An antibody Fv against prefoldin subunit 4

The surface this antibody covers on prefoldin subunit 4, from core chlorophytes, is assembled from distant parts of the sequence: a glycine-rich loop at the N terminus, one face of an early helix, and a largely polar C-terminal tail. The loops leave much of their backbone free for hydrogen bonding, while a few isoleucines and phenylalanines offer something to pack against.

The target sequence is: MSGSIQKGNGGPDVAFEDQENINSFNKLFTRSSEIEAEIKVKKTLVDDLEDASNELMLADEEEVRYVVGECFYHAAPDEAEENIQKAADEAKENLTSLEAELESTKAQMADLKKVLYGKFGNSINLD

The starting Fv is: VH: QVQLVQSGAEVKKPGASVKVSCKAFGYTFTDLDIHWVRQAPGQGLEWVGWINPKNGNTNYAQKFQGRVTMTRDTSISTAYMELSRLRSDDTAVYYCARLASEGRALDIWGQGTMVTVSS VL: DIQMTQSPSSVSASVGDRVTIACRASESSSSKANWYQQRPGKAPQLLIYAASNLQSGVPSRFSGSGSGTDFTLTINSLQPEDFATYYCQQRHLLTSTFGGGTKLEIK

Computed backbone of the complex, before any changes:
């Protein structure tokens, strides 16, 4: 039971709806933080895969060693390029999905902020 | 000059109640929440709760639920904290502090009120 | 509930030293920590709000940083008046929590 307001002299009552809105905001905030962390990881992965692709374009070797996630691979340059591109495409698709969820989550939080700040003002901290 | 001035030291027996006052000067009392924070001798700061002076809404730390009541009288720009069923571990300095709207921090503190609970 | 863990609980230092005090929240929050100084026998005073903003009248040798769960207070070139206890604080939703404090002592 986090955050409750006791009825005071002449102040607004805490309703069941208010507690539900506070709980919903907290869940959305937690989810948005998780999504932001996952986005950061995926952006780093995309950047790393792009770097690896650039290095392959400059290589003139029969086999190259490269990393996808936690795994090391040995492959011919064109097989390595195909594997890197597949991993990059998957990471970009995941990133697009995460960014869409983050936008939706933040929109719901903004709606709840309007309601909660309207009722509680500076007494509640939603930042 | 913005300041918060608190009532004087109190000595109480276990089981009694104490009511500490906090009078605001130099700003519009109803604009900003008043927080209460206590500090036992040699210990750190412990948040007790807040009151919104405009509407009288309060929120208390779980530890104090059922024993603390915060009120205010807007006609004299004064907030109150009452703690009931006192015990020896309630011995502390009790501070009131104003919540600043910008930065959301406690920017002005009262001088503190020593409450001693002894048999 | 957010718990705030301060470290170290005490530190000995000399005038002119640089000191860093850490504060860690038990969960991530959008809110940023505030820092207070308490001299012996006095009420706490606000030093830094929202992790990094100096309160008016606070000397520039004080600075703060951090976000998420990890916040720091740094004092550059300690002065005799800086030997005090320092508290971090965070507000989350309808509640507030202080760290356990860091006592800064003269060596």
């Amino acid at each position: 039971m986090s955050g409750s307001i006791q009825k005071g002299n002449g102040g607004p009552d805490v309703a069941f709806e208010d507690q539900e809105n506070i709980n919903s905001f907290n869940k959305l905030f937690t989810r948005s933080s998780e999504i932001e962390a996952e986005i950061k990881v995926k952006k780093t992965l995309v950047d790393d895969l792009e770097d690896a692709s650039n290095e392959l374009m400059l290589a003139d070797e029969e086999e190259v060693r490269y990393v996808v996630g936690e795994c090391f691979y040995h492959a011919a340059p064109d097989e390595a390029e195909e594997n890197i591109q597949k991993a990059a495409d998957e990471a970009k698709e995941n990133l697009t999905s995460l960014e869409a969820e983050l936008e939706s989550t933040k929109a719901q939080m903004a709606d709840l902020k309007k309601v909660l700040y309207g009722k509680f003002g500076n007494s509640i901290n939603l930042d | 000059q913005v300041q918060l001035v608190q009532s004087g030291a109190e000595v109480k027996k276990p089981g009694a109640s104490v009511k500490v006052s906090c009078k605001a000067f130099g700003y519009t009392f109803t604009d900003l929440d008043i927080h209460w924070v206590r500090q036992a001798p040699g210990q750190g700061l412990e948040w007790v709760g807040w009151i919104n002076p405009k509407n009288g809404n309060t929120n208390y730390a779980q530890k104090f639920q059922g024993r603390v009541t915060m009120t205010r009288d807007t006609s004299i720009s004064t907030a109150y904290m009452e703690l009931s069923r006192l015990r020896s571990d309630d011995t502390a300095v009790y501070y009131c502090a104003r919540l600043a709207s910008e930065g959301r921090a406690l920017d002005i503190w009262g001088q503190g009120t020593m409450v001693t609970v002894s048999s | 509930d957010i718990q705030m863990t301060q470290s170290p609980s005490s530190v000995s230092a000399s005038v002119g030293d640089r000191v860093t005090i850490a504060c860690r929240a038990s969960e991530s929050s959008s809110s940023k920590a505030n820092w207070y100084q308490q001299r012996p026998g006095k009420a706490p005073q606000l030093l830094i709000y929202a992790a990094s903003n100096l309160q008016s009248g606070v000397p520039s040798r004080f600075s703060g940083s951090g976000s998420g769960t990890d916040f720091t207070l740094t004092i550059n070139s300690l002065q005799p008046e800086d030997f005090a206890t320092y508290y971090c604080q965070q507000r989350h939703l309808l509640t507030s929590t202080f760290g356990g404090g860091t006592k800064l002592e003269i060596k």

Every structure and outcome here is a computed prediction, and binding was never measured. Numbering runs sequentially along each chain, and antibody residues are marked heavy or light.

In the starting model, our first lead, heavy D33 hydrogen-bonds to target S123, with heavy W50 resting on the same serine. Much of CDR-H2 follows the target's N-terminal loop. The light chain meets the helix at target F25 and F29 and bonds along the tail, where heavy R104 also forms a salt bridge with target D127.

Mutant 1. The first swaps are light S30N + light R91H. Light S30, in CDR-L1, lies against target F29 and D127 and bonds to the D127 backbone. Light R91, in CDR-L3, reaches the backbone of target N122 and S123 and holds N125 through its own backbone. The mutant scores above the start and becomes the current lead. Light N30 keeps the packing without the bond, and light H91 keeps the bonds to target S123 and N125. As the pose shifts, heavy R104 gives up its salt bridge and joins heavy S101 in bonding to target N122. The compact histidine may leave CDR-H3 more room at the tail, though the two swaps cannot be separated.

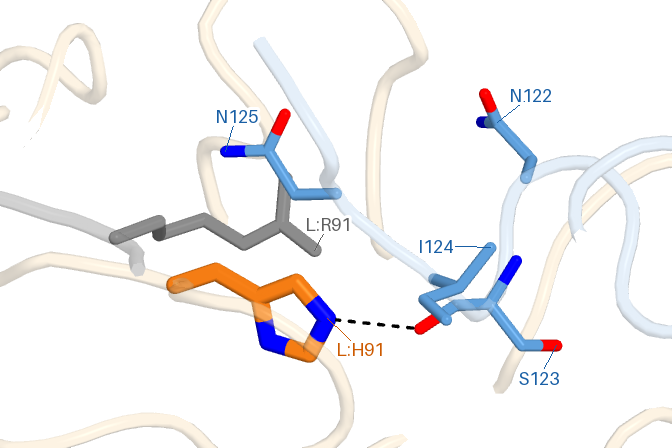
Light R91H beside target N122 to N125, with the old side chain gray, the new one orange and the target residues blue. The close-ups each come from a single predicted structure, whose polar contacts are dashed; only those that persist from model to model count as bonds in the text.

Mutant 2. Heavy L99I + heavy S101D alters CDR-H3, where the leucine grazes target N122 and the serine hydrogen-bonds to it. The result is about level with the current lead, which stays. The isoleucine finds no lasting contact, and the aspartate preserves the bond, probably because either side chain can offer an oxygen to the target amide.

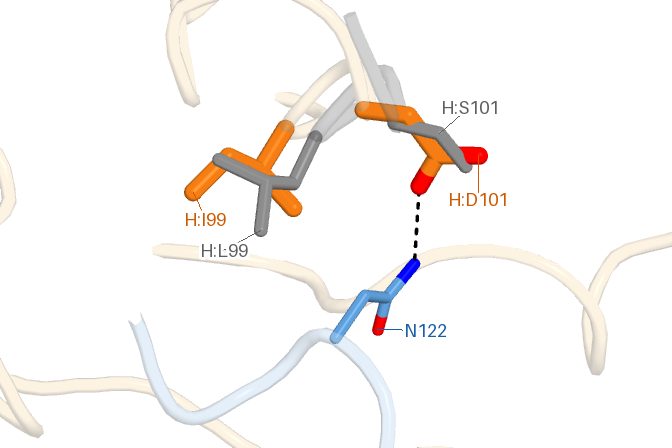
Heavy L99I + heavy S101D with target N122.

Mutant 3. In heavy D33Q + heavy L99T, the CDR-H1 aspartate that bonds to target S123 changes along with the leucine near target N122. This pair scores far below the current lead. It cannot be placed reliably on the target, so there are no new contacts to read. I suspect that a longer, neutral glutamine is a poor substitute for a carboxylate at the serine, but the threonine may contribute.

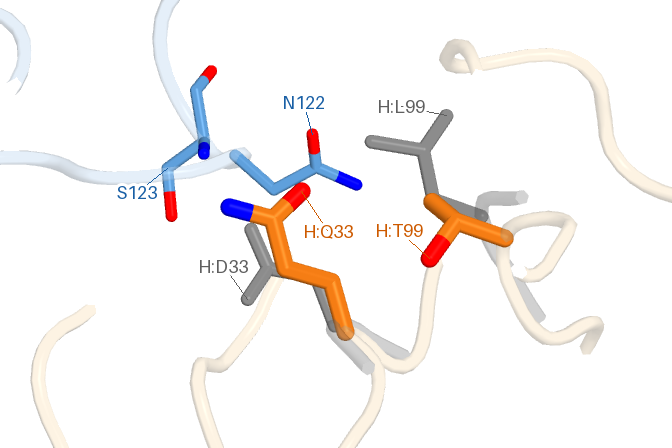
Heavy D33Q + heavy L99T laid onto the earlier pose, with target N122 and S123.

Mutant 4. Light N30S + light H91N changes the asparagine lying on target F29 and D127 and the histidine bonded to target S123 and N125. It scores below the current lead. The restored serine bonds to the backbone of target L126 and D127, while light N91 retains only its backbone bond to N125. The pose moves, and heavy S101 releases target N122. Asparagine may be too short to reach the target S123 backbone, which both arginine and histidine manage.

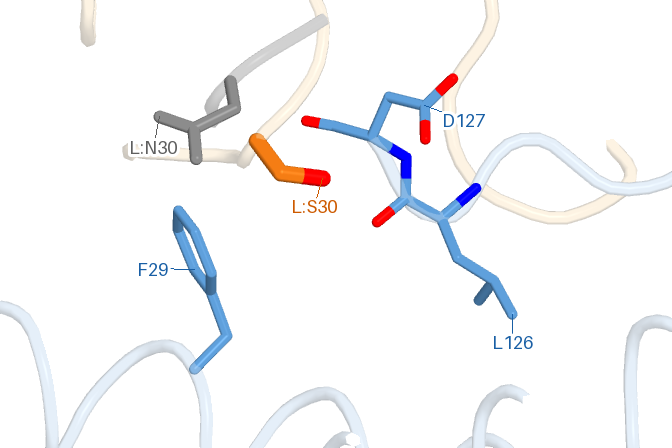
Light N30S with target F29, L126 and D127.

Mutant 5. Next comes heavy G56S + light S29L. The glycine, in CDR-H2, brushes target K7 and G8, and the serine, in CDR-L1, rests on target F29. The mutant scores far above the current lead and replaces it. Heavy S56 pairs backbone to backbone with target G8, whereas light L29 only skims F29 and D127. In the shifted pose, light S28 bonds to target S33 and light K32 settles against target F29 and N125, at the price of some packing elsewhere. Since neither new side chain does much directly, the gain plausibly comes from how the loops sit, and either swap could be responsible.

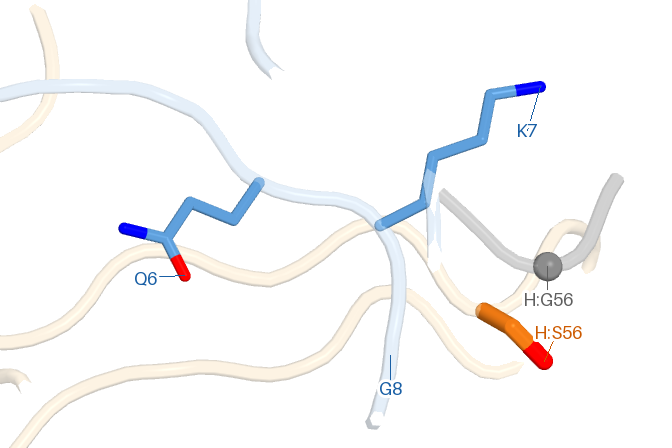
Heavy G56S with target Q6, K7 and G8.

Mutant 6. The swaps are heavy R104S + light T95H. The CDR-H3 arginine now bonds to target N122 and the I124 backbone and lies on N125, while the threonine just reaches target G3. The mutant scores about even with the current lead and is not kept. Heavy S104 touches and bonds to target N125, and light H95 has no steady partner. Apparently the tail can do without a long, positive side chain here.

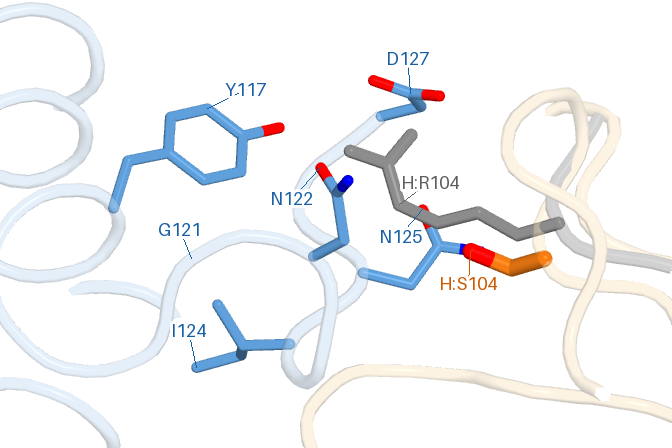
Heavy R104S with target residues including N122, I124 and N125.

Mutant 7. Heavy T58N + light L29V replaces a threonine bonded to the target Q6 backbone and the leucine at the edge of target F29 and D127. Little changes in the ranking, so the current lead stands. Heavy N58 loses those bonds and merely brushes target K7, light V29 stays near F29, and light N30 gains a bond to the target D127 backbone. Either the pairing with target Q6 matters little or the new bond offsets its loss.

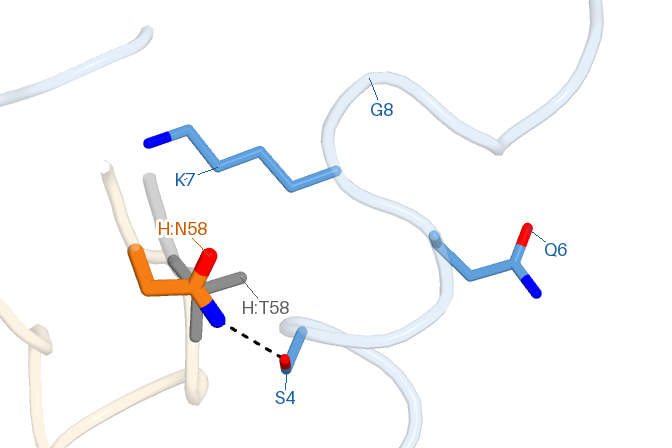
Heavy T58N with target S4, Q6, K7 and G8.

Mutant 8. In heavy S101G + light L29N, the outgoing serine lightly touches target N122, and the leucine does the same at target F29 and D127. The pair scores below the current lead. Both new residues remain marginal contacts, but the pose shifts: light S28 loses target S33, and light K32 loses its packing on target F29 and N125. An aliphatic residue at light 29 may help seat CDR-L1 on the helix, although glycine could also loosen CDR-H3.

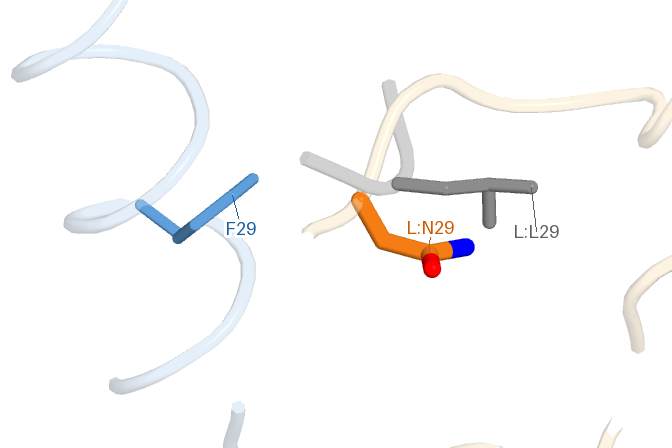
Light L29N with target F29.

Mutant 9. Heavy N57I + heavy R104N exchanges a CDR-H2 asparagine that grazes target Q6 and the arginine spanning target N122, I124 and N125. It roughly ties with the current lead, which is retained. In an adjusted pose, heavy I57 packs against target D13, K119 and F120, while heavy N104 keeps only the packing on N125. The added hydrophobic contact may balance the lost bonds, or neither may count for much.

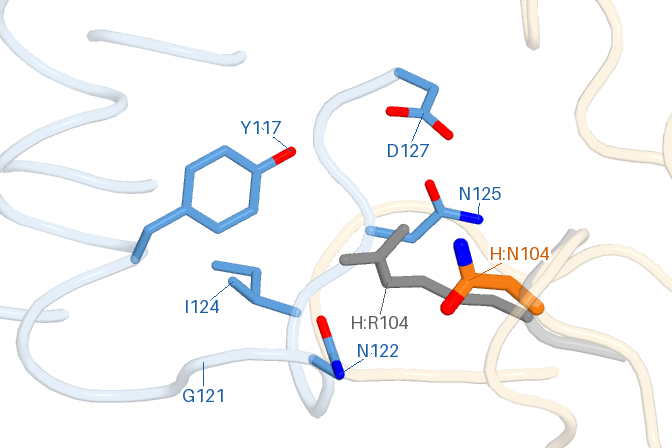
Heavy R104N with target residues including N122, I124 and N125.

Mutant 10. The same two residues, one near target Q6 and one on the tail, change in heavy N57Y + heavy R104H. Again the mutant scores level and is left aside. The tyrosine lies against target P12 and K119, and the histidine reproduces the arginine's bonds to target N122 and I124. With those bonds intact, the result suggests that extra packing at heavy 57 adds little.

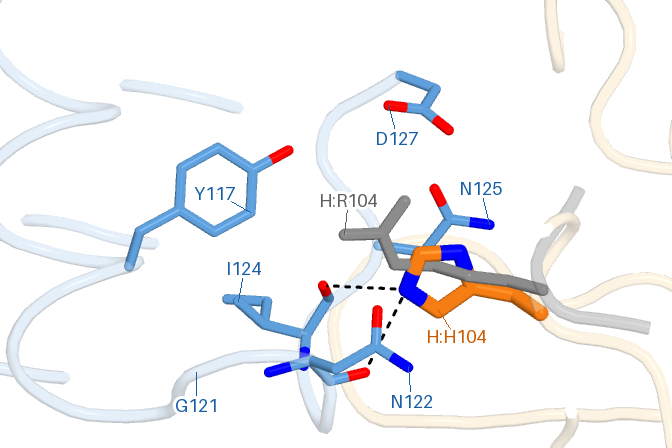
Heavy R104H with target residues including N122, I124 and N125.

Mutant 11. Heavy S56R + heavy S101D replaces two serines, the first paired with the target G8 backbone and the second just touching target N122. This scores neither clearly above nor below the current lead, which remains. Heavy R56 has no stable contact, and heavy D101 bonds to target N122. The bond to target G8 therefore looks dispensable, at least with the aspartate present.

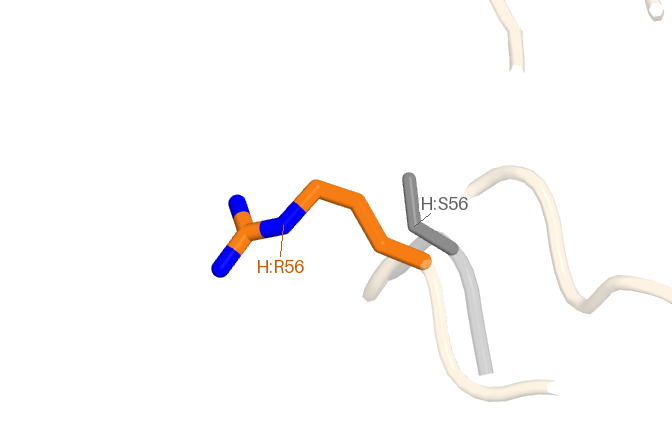
Heavy S56R, with no target residue close enough to be drawn.

Mutant 12. With heavy R104K + light S28R, the residues replaced are the arginine on target N122, I124 and N125 and the serine bonded to target S33. The score falls below that of the current lead. The lysine holds target N122 and N125 but misses I124, and light R28 lies on target S33 and E34 without the serine's bond. Other residues at heavy 104 drop the I124 bond at no evident cost, so the bulky arginine against the helix is the likelier cause.

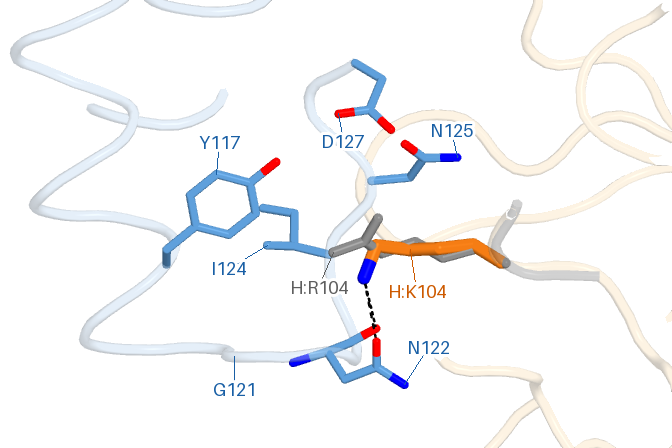
Heavy R104K with target residues including N122, I124 and N125.

Mutant 13. Here the swaps are heavy D33N + light L93G. The aspartate bonds to target S123, and the CDR-L3 leucine sits against target S2, F25 and N26 while pairing with the N125 backbone. The mutant lands far below the current lead, with no trustworthy pose. Asparagine removes the charge beside the target serine, and glycine removes a hydrophobic side chain while freeing the backbone. Either might be enough.

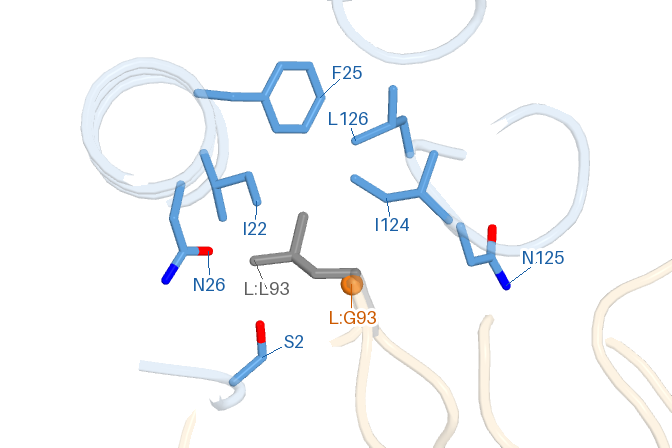
Light L93G laid onto the earlier pose, with target residues including S2, F25, N26 and N125.

Mutant 14. Heavy N52I + heavy N59R changes two CDR-H2 asparagines, the first skimming target S123 and the second resting on target I5. It scores far below the current lead, and its placement is uncertain. The modest old contacts do not explain so large a drop. Isoleucine might disturb the polar surroundings of target S123, or arginine might crowd the N-terminal loop.

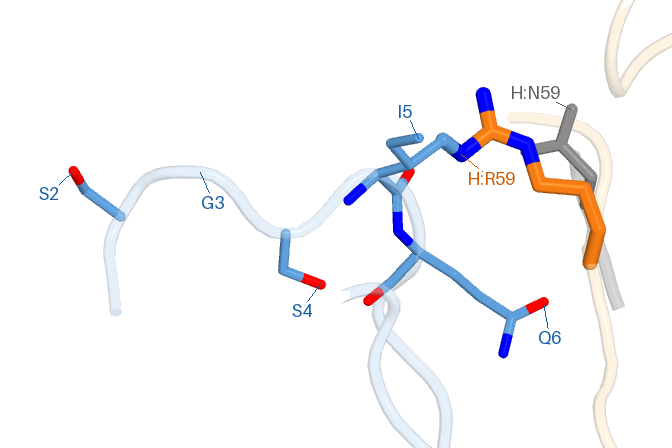
Heavy N59R with target S2 to Q6.

Mutant 15. Heavy N59Y + heavy R104Q replaces the asparagine on target I5 and the arginine along the tail. The mutant scores on a par with the current lead and is not carried forward. The pose shifts, putting the tyrosine against target V14, while the glutamine bonds to the target N122 backbone and lies on N125. Bulk alone at heavy 59 thus seems an unlikely explanation for mutant 14.

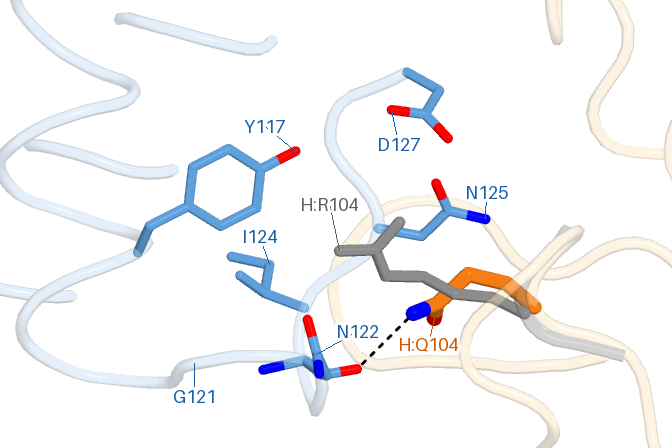
Heavy R104Q with target residues including N122, I124 and N125.

Mutant 16. In heavy R104N + light H92N, that tail-binding arginine changes with a CDR-L3 histidine that bonds to target N26 and leans on F29. This one scores far below the current lead and yields no dependable pose. Heavy R104N is tolerated in mutant 9, albeit with a different partner, so suspicion falls on light H92N. A histidine ring can both hydrogen-bond and cover a phenylalanine, a double role that a small amide may not fill.

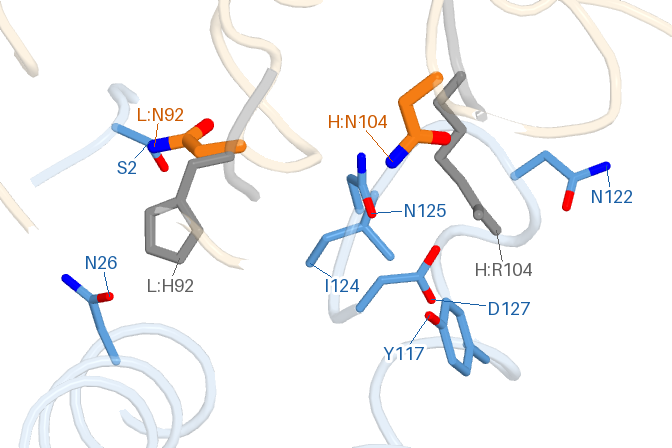
Heavy R104N + light H92N laid onto the earlier pose, with target residues including N26, N122 and N125.

Mutant 17. Heavy D33Y + heavy W50S changes the aspartate bonded to target S123 and the tryptophan packed against it. The outcome is far below the current lead. The antibody adopts a different pose, with heavy Y33 bonding to target S53 and touching M57, and heavy S50 making no steady contact. Together the swaps probably dismantle the niche for target S123.

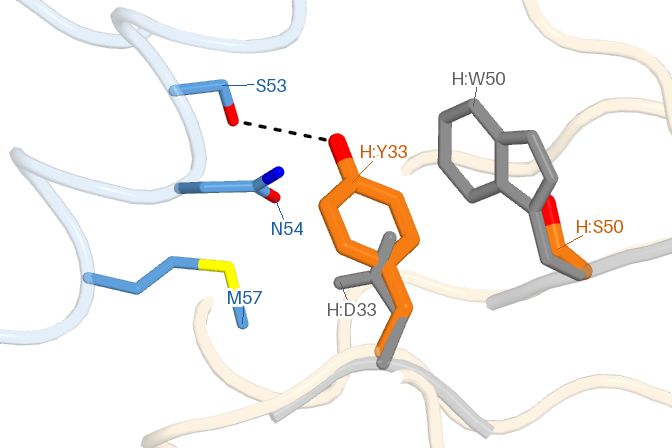
Heavy D33Y + heavy W50S, with the old binder laid onto the new pose beside target S53, N54 and M57.

The best design overall is mutant 5, carrying heavy G56S + light S29L + light S30N + light R91H. It scores far above the start, and its interface is predicted with moderate confidence.

Its sequence is: VH: QVQLVQSGAEVKKPGASVKVSCKAFGYTFTDLDIHWVRQAPGQGLEWVGWINPKNSNTNYAQKFQGRVTMTRDTSISTAYMELSRLRSDDTAVYYCARLASEGRALDIWGQGTMVTVSS VL: DIQMTQSPSSVSASVGDRVTIACRASESLNSKANWYQQRPGKAPQLLIYAASNLQSGVPSRFSGSGSGTDFTLTINSLQPEDFATYYCQQHHLLTSTFGGGTKLEIK

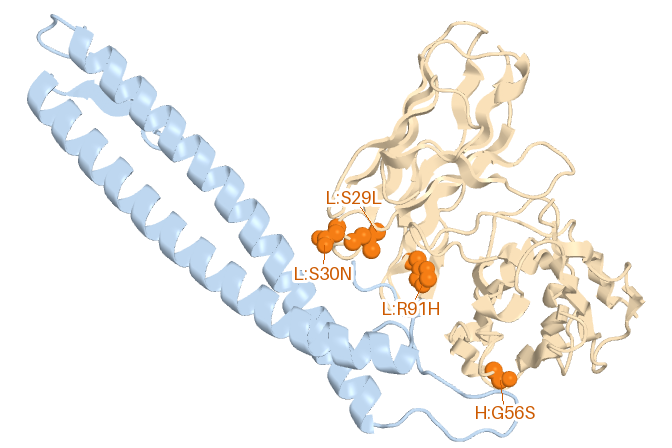
The whole final complex, with the target pale blue, the antibody pale orange and the side chains that differ from the start as orange spheres.

The predictions favor a binder that holds the target's tail and the neighboring helix together. At target S123, they favor a short carboxylate at heavy 33 beside a broad aromatic at heavy 50. In CDR-L3, they favor histidine at light 91 against target N125, histidine at light 92 across target N26 and F29, and leucine at light 93 on target F25. Light L94, never varied, covers the hydrophobic group of target I5, I22, F120 and I124. CDR-L1 appears to sit best with a small hydrogen-bonding residue at light 28 and an aliphatic one at light 29, leaving light N30 and K32 against target F29.

There is more freedom at heavy 56 to 58, and heavy 104 accepts several polar side chains that stay in touch with target N125. Because all swaps come in pairs, these single-position preferences are inferences. For predicted binding, the changes to avoid are replacing heavy D33 or W50, trimming light H92 or L93, and combining isoleucine at heavy 52 with arginine at heavy 59.